# Varying a nanobody against protein adenylyltransferase

The target is protein adenylyltransferase, or possibly one domain of it: MTIPHIAIPRNKIVEFCRKWQIRELALFGSVLRDDFRPDSDIDVLVTFREEAKHTLFDLVHMEKELKEIFGREVDIVSRRGIESSRNYIRRNAILSSAEAVYAA

The starting nanobody, numbered sequentially along its chain, is: EVQLVESGGGLVQPGRSLTLSCAASGFTGSNPYMGWYRQAPGKQRELVAYIRGSKADYADSVKGRFTISRDNAKNSIYLQMNSLRPEDTALYYCAADKEVGSLFKYWGQGTQVTVSS

Predicted starting complex, target first:
Amino acid sequence: MTIPHIAIPRNKIVEFCRKWQIRELALFGSVLRDDFRPDSDIDVLVTFREEAKHTLFDLVHMEKELKEIFGREVDIVSRRGIESSRNYIRRNAILSSAEAVYAA
Amino acid sequence: EVQLVESGGGLVQPGRSLTLSCAASGFTGSNPYMGWYRQAPGKQRELVAYIRGSKADYADSVKGRFTISRDNAKNSIYLQMNSLRPEDTALYYCAADKEVGSLFKYWGQGTQVTVSS
Repeated sequence: MTIPHIAIPRNKIVEFCRKWQIRELALFGSVLRDDFRPDSDIDVLVTFREEAKHTLFDLVHMEKELKEIFGREVDIVSRRGIESSRNYIRRNAILSSAEAVYAA
Repeated sequence: EVQLVESGGGLVQPGRSLTLSCAASGFTGSNPYMGWYRQAPGKQRELVAYIRGSKADYADSVKGRFTISRDNAKNSIYLQMNSLRPEDTALYYCAADKEVGSLFKYWGQGTQVTVSS
């Protein structure tokens, strides 16, 4: 899988996903499109292993680590969270367009 | 448009208490998650507490001393800060997000809390 607007540091992504019990990490939003700008955040969809019990505090730490990995601001969205969203237009757009860069 | 306005900051002695308030407006849905961050000079911003519905959680450094609460009728959240310490000195921000499953996108201007002798 090739994401045309950014380099994917594969070893760092694998280490990150194993540390945080992530079974799938995908990108969505402008990073997949031609409207991606140099100052755009990277939108990341994470699917956790079933046994994971992360808090918002954990998400804050994950976002900081991903910023170091990608070298830019990162917005994390959890799959469980977006699947419970009443904004079904956004939910469907994210879930149908996300492109996995890590899958266990 | 979402607006968040903090109040209640001030200068207090160690061991004393303060209550911070955050009035929210402009939400088009019900029950966004909301929280408090703080930033001390020269340090990174850190999440202190958050609440959604009836569930609240806290940073380890404030657990047992701080209590977050929500008044849906006033569309406000509060942070009761007890047993204040000099290391609690920071600019405190109210934060909110209308989208479930992501970190906070909306921020207030902040209210200063200074804990000093």

Every structure and every change in binding here comes from prediction, not measurement.

## 1. Y50A and K105G

The binder's Tyr50 rests against target Leu56 and Phe57 and hydrogen-bonds to the Leu56 backbone, while its Lys105 forms a salt bridge with target Asp75. Do Y50A and K105G make the binder less effective?

Yes, it is predicted to be less effective. No reliable pose emerges, and losing either set of contacts could be responsible.

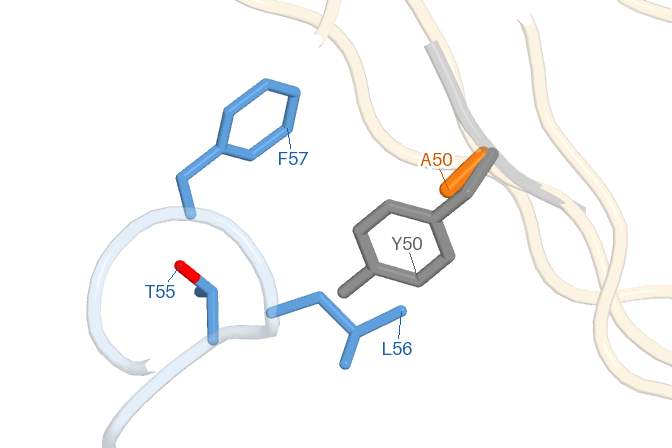
Y50A on the parent's pose, with the old side chain in gray, the new one in orange, and target Thr55, Leu56 and Phe57 in blue. Throughout, dashed lines are the polar contacts of just the one model drawn; the text counts only contacts that most of the models share.

## 2. L103F

Leu103, in the binder's CDR3 loop, touches target Leu59 and Glu63. What affinity change is expected from L103F?

A decrease. The variant's placement is uncertain, but a rigid ring may fit this spot less easily than leucine.

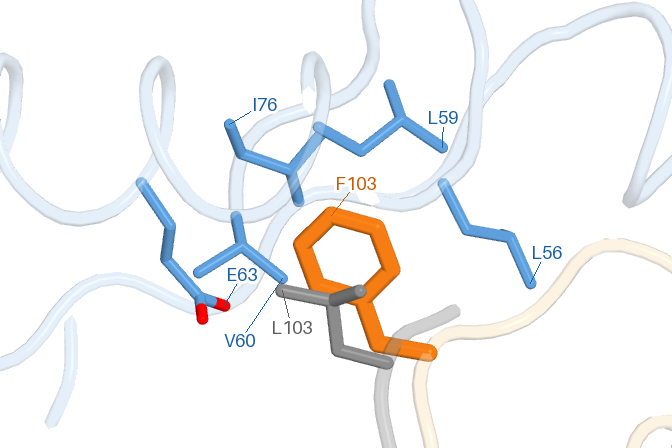
L103F with target Leu56, Leu59, Val60, Glu63 and Ile76.

## 3. Y50F, D57F and E99N

Binder Tyr50 holds target Leu56 and Phe57, binder Asp57 also touches Phe57, and binder Glu99 pairs with target Arg90. Should Y50F, D57F and E99N together count as a downgrade from the parent sequence?

Yes, a large predicted downgrade. There is no dependable structure to divide the blame, though losing both a hydrogen bond and a salt bridge could be costly.

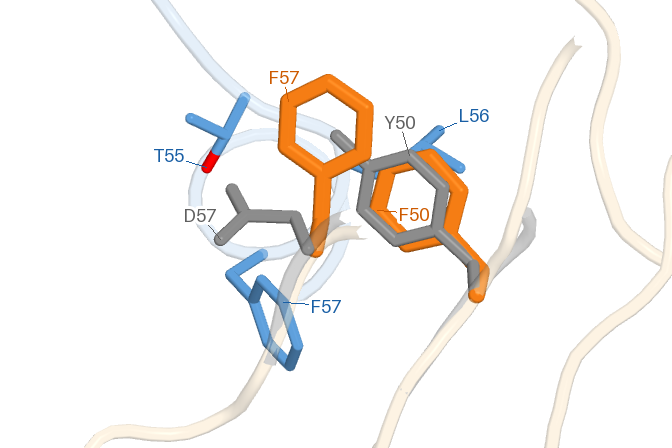
Y50F and D57F on the parent's pose, beside target Thr55, Leu56 and Phe57.

## 4. Y50F

Y50F alone keeps the binder ring that lies against target Leu56 and Phe57 and removes only its hydroxyl. Does it weaken the interaction?

Yes, the modelled interaction weakens. The new pose is uncertain, but the hydrogen bond to the Leu56 backbone probably matters in this parent sequence.

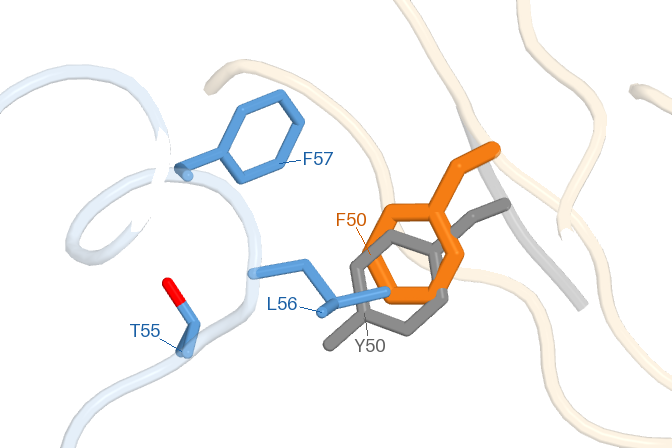
Y50F beside target Thr55, Leu56 and Phe57.

## 5. V100F

The binder's Val100 sits against Gly81 in a target helix. Does V100F make the binder less effective?

No, it is predicted to be about equally effective, and the parent sequence stays. The ring only grazes target Ser78, Gly81 and Ile82, so its extra bulk seems to buy little.

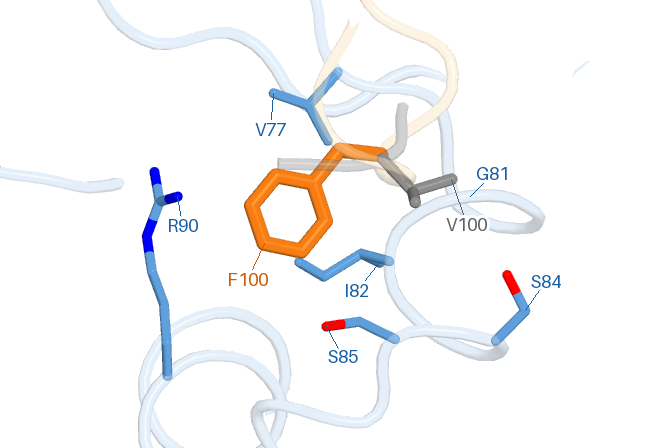
V100F near target Gly81, Ile82, Ser84 and Ser85.

## 6. V100F and K105D

V100F, next to target Gly81, now comes with K105D, which reverses the binder charge paired with target Asp75. What is the expected change in affinity?

A large decrease, with no trustworthy pose. Since V100F alone is neutral, suspicion falls on K105D, which could turn attraction to Asp75 into repulsion.

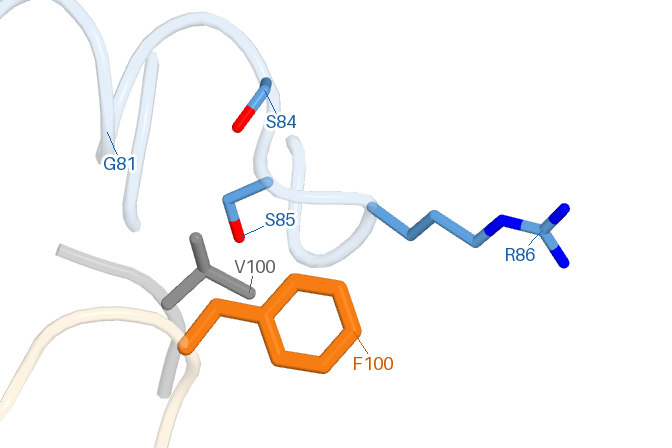
V100F on the parent's pose, near target Gly81, Ser84, Ser85 and Arg86.

## 7. F104M

The binder's Phe104 leans on target Leu56. Is F104M a step down from the parent sequence?

Yes, a step down in predicted binding. Its new contacts are unclear; flexible methionine may cover Leu56 less well than a flat ring.

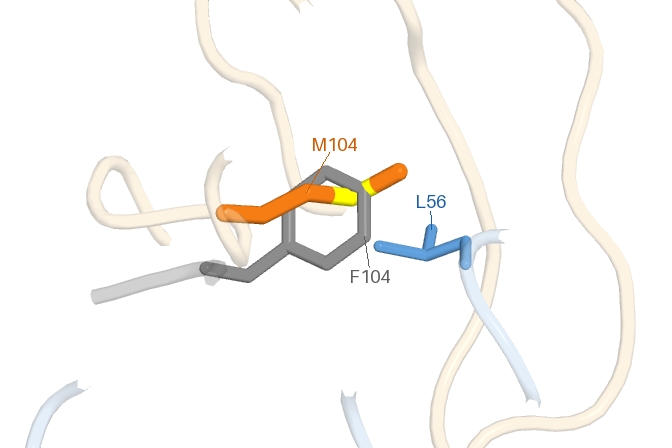
F104M beside target Leu56.

## 8. Y50L and S102T

Binder Tyr50 contacts target Leu56 and Phe57, while binder Ser102 just brushes target Ile76 and Val77. Do Y50L and S102T loosen the interaction?

Yes, the computed interaction weakens, and no convincing pose is found. Leucine cannot make tyrosine's hydrogen bond, which fits trial 4, although S102T may contribute.

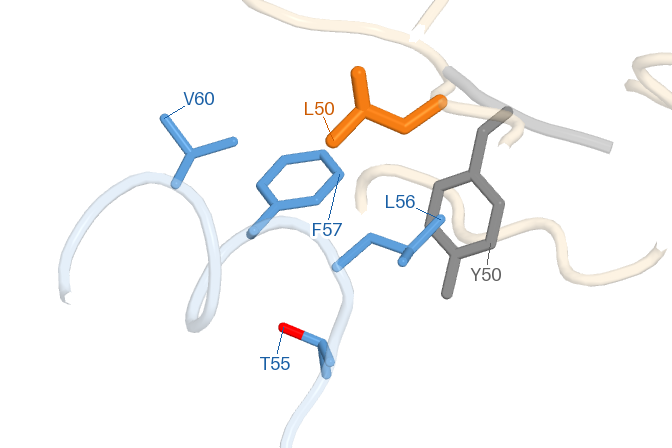
Y50L with target Thr55, Leu56, Phe57 and Val60.

## 9. G101A

The binder's Gly101 makes a backbone-to-backbone hydrogen bond with Ser78 on a target strand. Does G101A leave the binder less effective?

No, predicted binding is about the same, and the substitution is not kept. Ala101 preserves the bond and touches target Gly81 and Ile82. Binder Glu99 gains a hydrogen bond to target Ser85, but binder Lys105 nears the similarly charged target Arg90, perhaps cancelling the gains.

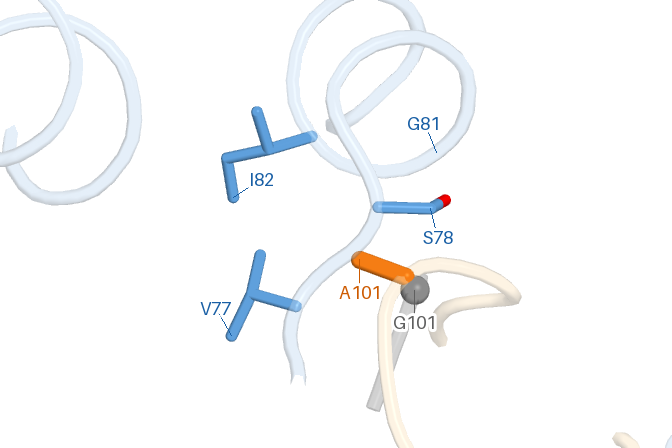
G101A with target Val77, Ser78, Gly81 and Ile82.

## 10. G29L, P32Y and Y33I

In the binder's CDR1, Gly29 and Pro32 make no lasting target contact, while Tyr33 meets target Leu56. How is affinity expected to change with G29L, P32Y and Y33I?

It rises greatly, and this variant becomes the parent sequence. Ile33 still meets Leu56, Leu29 and Tyr32 find no steady partner, and binder Tyr50 gains contact with target Thr55. These contacts hardly explain so large a gain. The loop may be reshaped, but no single substitution can take the credit.

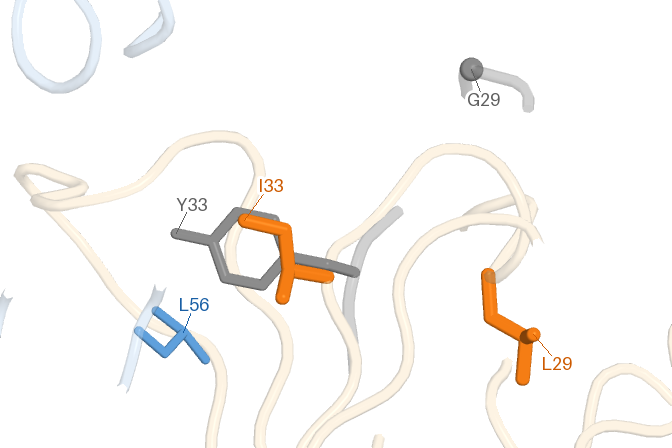
Y33I and G29L with target Leu56, the earlier binder overlaid on the new pose.

## 11. Y50A and A59Y

Binder Tyr50 now lies against target Thr55, Leu56 and Phe57, and binder Ala59 touches Phe57. Is Y50A with A59Y a downgrade?

No, it is a predicted upgrade, and both substitutions join the parent sequence. Ala50 keeps contact with Leu56, and Tyr59 rests on Phe57. Tyr50 no longer makes its hydrogen bond after trial 10, which may make it easier to replace, though the two substitutions' effects are not separated.

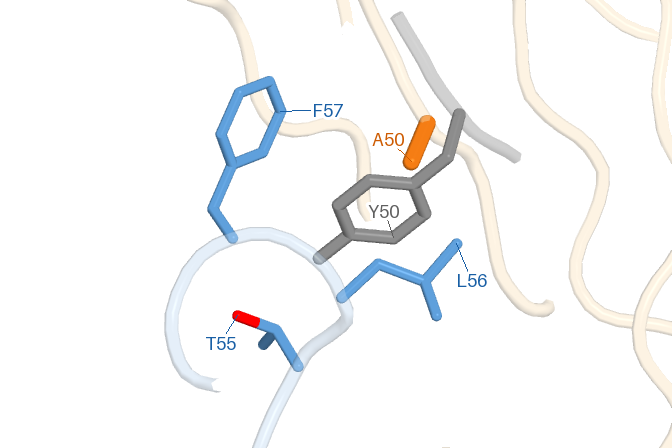
Y50A beside target Thr55, Leu56 and Phe57.

## 12. E99D and G101H

Binder Glu99 now touches target Arg80 and Gly81, and binder Gly101 still bonds to the backbone of target Ser78. Do E99D and G101H weaken the interaction?

Yes, the predicted interaction is far weaker, and the pose is unresolved. Histidine may crowd a site that earlier tolerates alanine, or the shorter aspartate may reach Arg80 poorly.

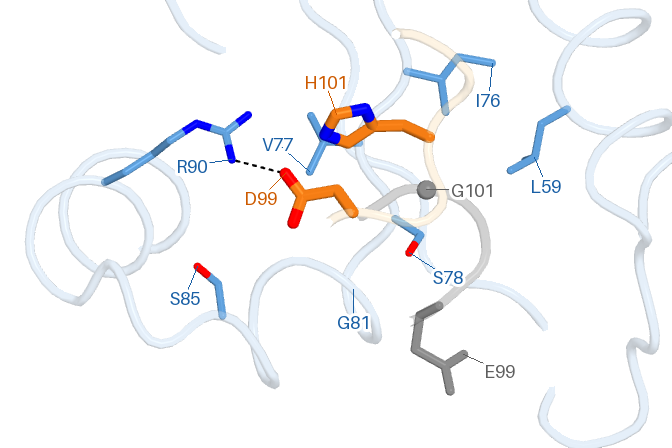
G101H and E99D with target Val77, Ser78, Gly81, Ser85 and Arg90.

## 13. I33A, K98D and L103V

Binder Ile33 contacts target Leu56, binder Lys98 skims target Ser84, and binder Leu103 nestles against target Ile82, Arg90 and Ile94. Do I33A, K98D and L103V make the binder less effective?

Yes, far less effective by prediction. Ala33 and Asp98 keep the same partners, while Val103 loses Ile94 and picks up target Val77. Binder Leu47 and Tyr59 lose target Val60 and Phe57, respectively, although binder Ala50 gains Phe57 and binder Arg52 reaches target Lys53 and His54. Smaller hydrophobic side chains may loosen the fit, but the charge reversal could also matter.

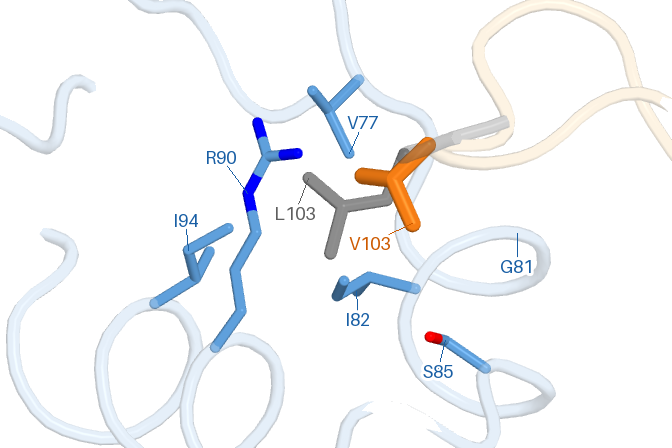
L103V with target Val77, Ile82, Arg90 and Ile94.

## 14. F104E

In the current parent sequence, Phe104 makes only glancing contact with target Ser85 and Arg90. What affinity change is expected from F104E?

An increase, and the substitution is carried forward. Glu104 hydrogen-bonds to Ser85, and an acid plausibly suits this polar, arginine-rich patch. In trial 7 the same position faces hydrophobic Leu56, which may explain why losing the ring hurts there.

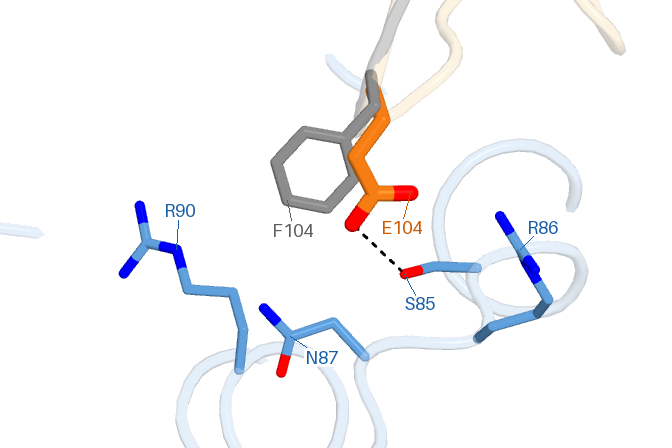
F104E with target Ser85, Arg86, Asn87 and Arg90.

## 15. Y59V

The binder's Tyr59 rests on target Phe57. Should Y59V be considered a downgrade?

No, it is essentially a lateral move in predicted binding, and Tyr59 stays. Valine also contacts Phe57, suggesting that an aromatic ring is optional here.

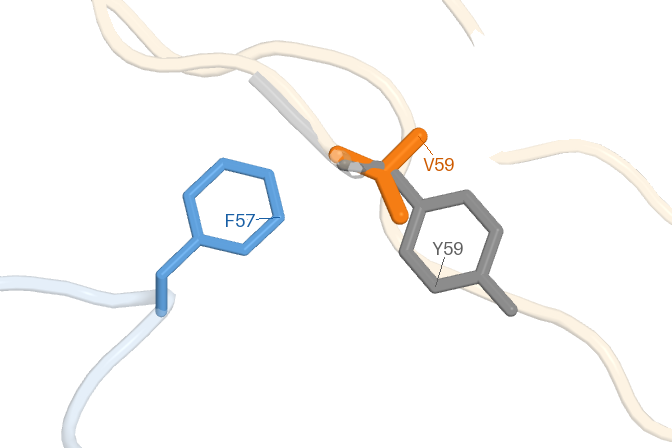
Y59V beside target Phe57.

## 16. Y59A, D97S and S102D

Binder Tyr59 contacts target Phe57. More faintly, binder Asp97 touches target Leu56, and binder Ser102 touches target Val77 and Gly81. Do Y59A, D97S and S102D weaken the interaction?

Yes, the modelled interaction weakens. Ala59 still reaches Phe57, Ser97 has no stable contact, and Asp102 only grazes Val77, Gly81 and Ser84 on the target. Binder Glu104 even gains a hydrogen bond to target Asn87, so the contacts reveal no clear culprit.

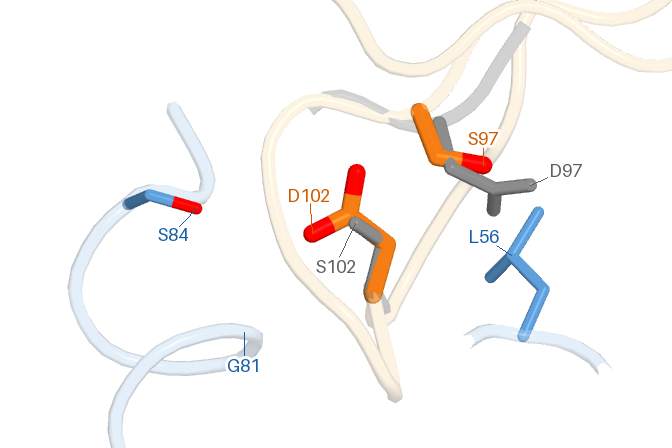
S102D and D97S with target Leu56, Gly81 and Ser84.

## The resulting design

The best design carries G29L, P32Y, Y33I, Y50A, A59Y and F104E. Its interface is confidently modelled, and it is predicted to bind far better than the start: EVQLVESGGGLVQPGRSLTLSCAASGFTLSNYIMGWYRQAPGKQRELVAAIRGSKADYYDSVKGRFTISRDNAKNSIYLQMNSLRPEDTALYYCAADKEVGSLEKYWGQGTQVTVSS

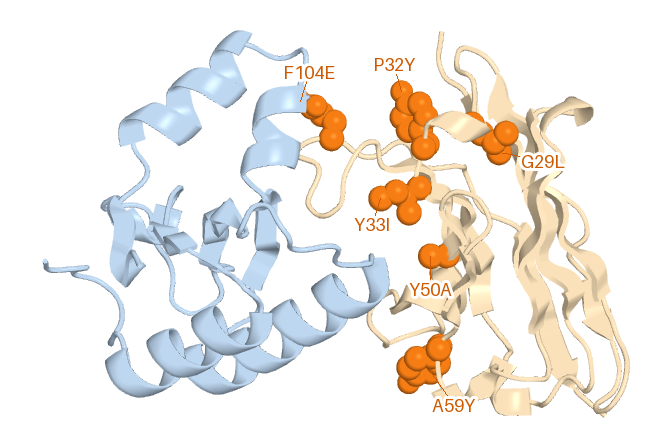
The whole final complex, with the target in pale blue, the binder in pale orange and side chains that differ from the start as orange spheres.

## What this target wants

The predictions favor a largely hydrophobic cover for the target helix bearing Leu56, Phe57 and Val60. Binder Ile33, Leu47 and Ala50 surround Leu56, while Leu47, Asp57 and Tyr59 meet Phe57. Valine serves about as well at position 59. Position 50 depends on context: tyrosine is favored while it makes its hydrogen bond, and alanine works alongside the altered CDR1 and Tyr59.

In CDR3, they favor a small residue at 101, bonded to the backbone of target Ser78, with Val100 against target Thr55 and Leu59. Leucine is preferred at 103, where it meets target Val77, Ser85, Arg90 and Ile94. Glutamates suit the polar surface, with Glu99 forming a salt bridge to target Arg80 and Glu104 a hydrogen bond to target Ser85.

They argue against phenylalanine at binder position 103 and probably an acid at 105, at least in the starting design. Histidine at 101 and smaller side chains at 33, 99 and 103 also look risky, though each is tested only alongside other substitutions.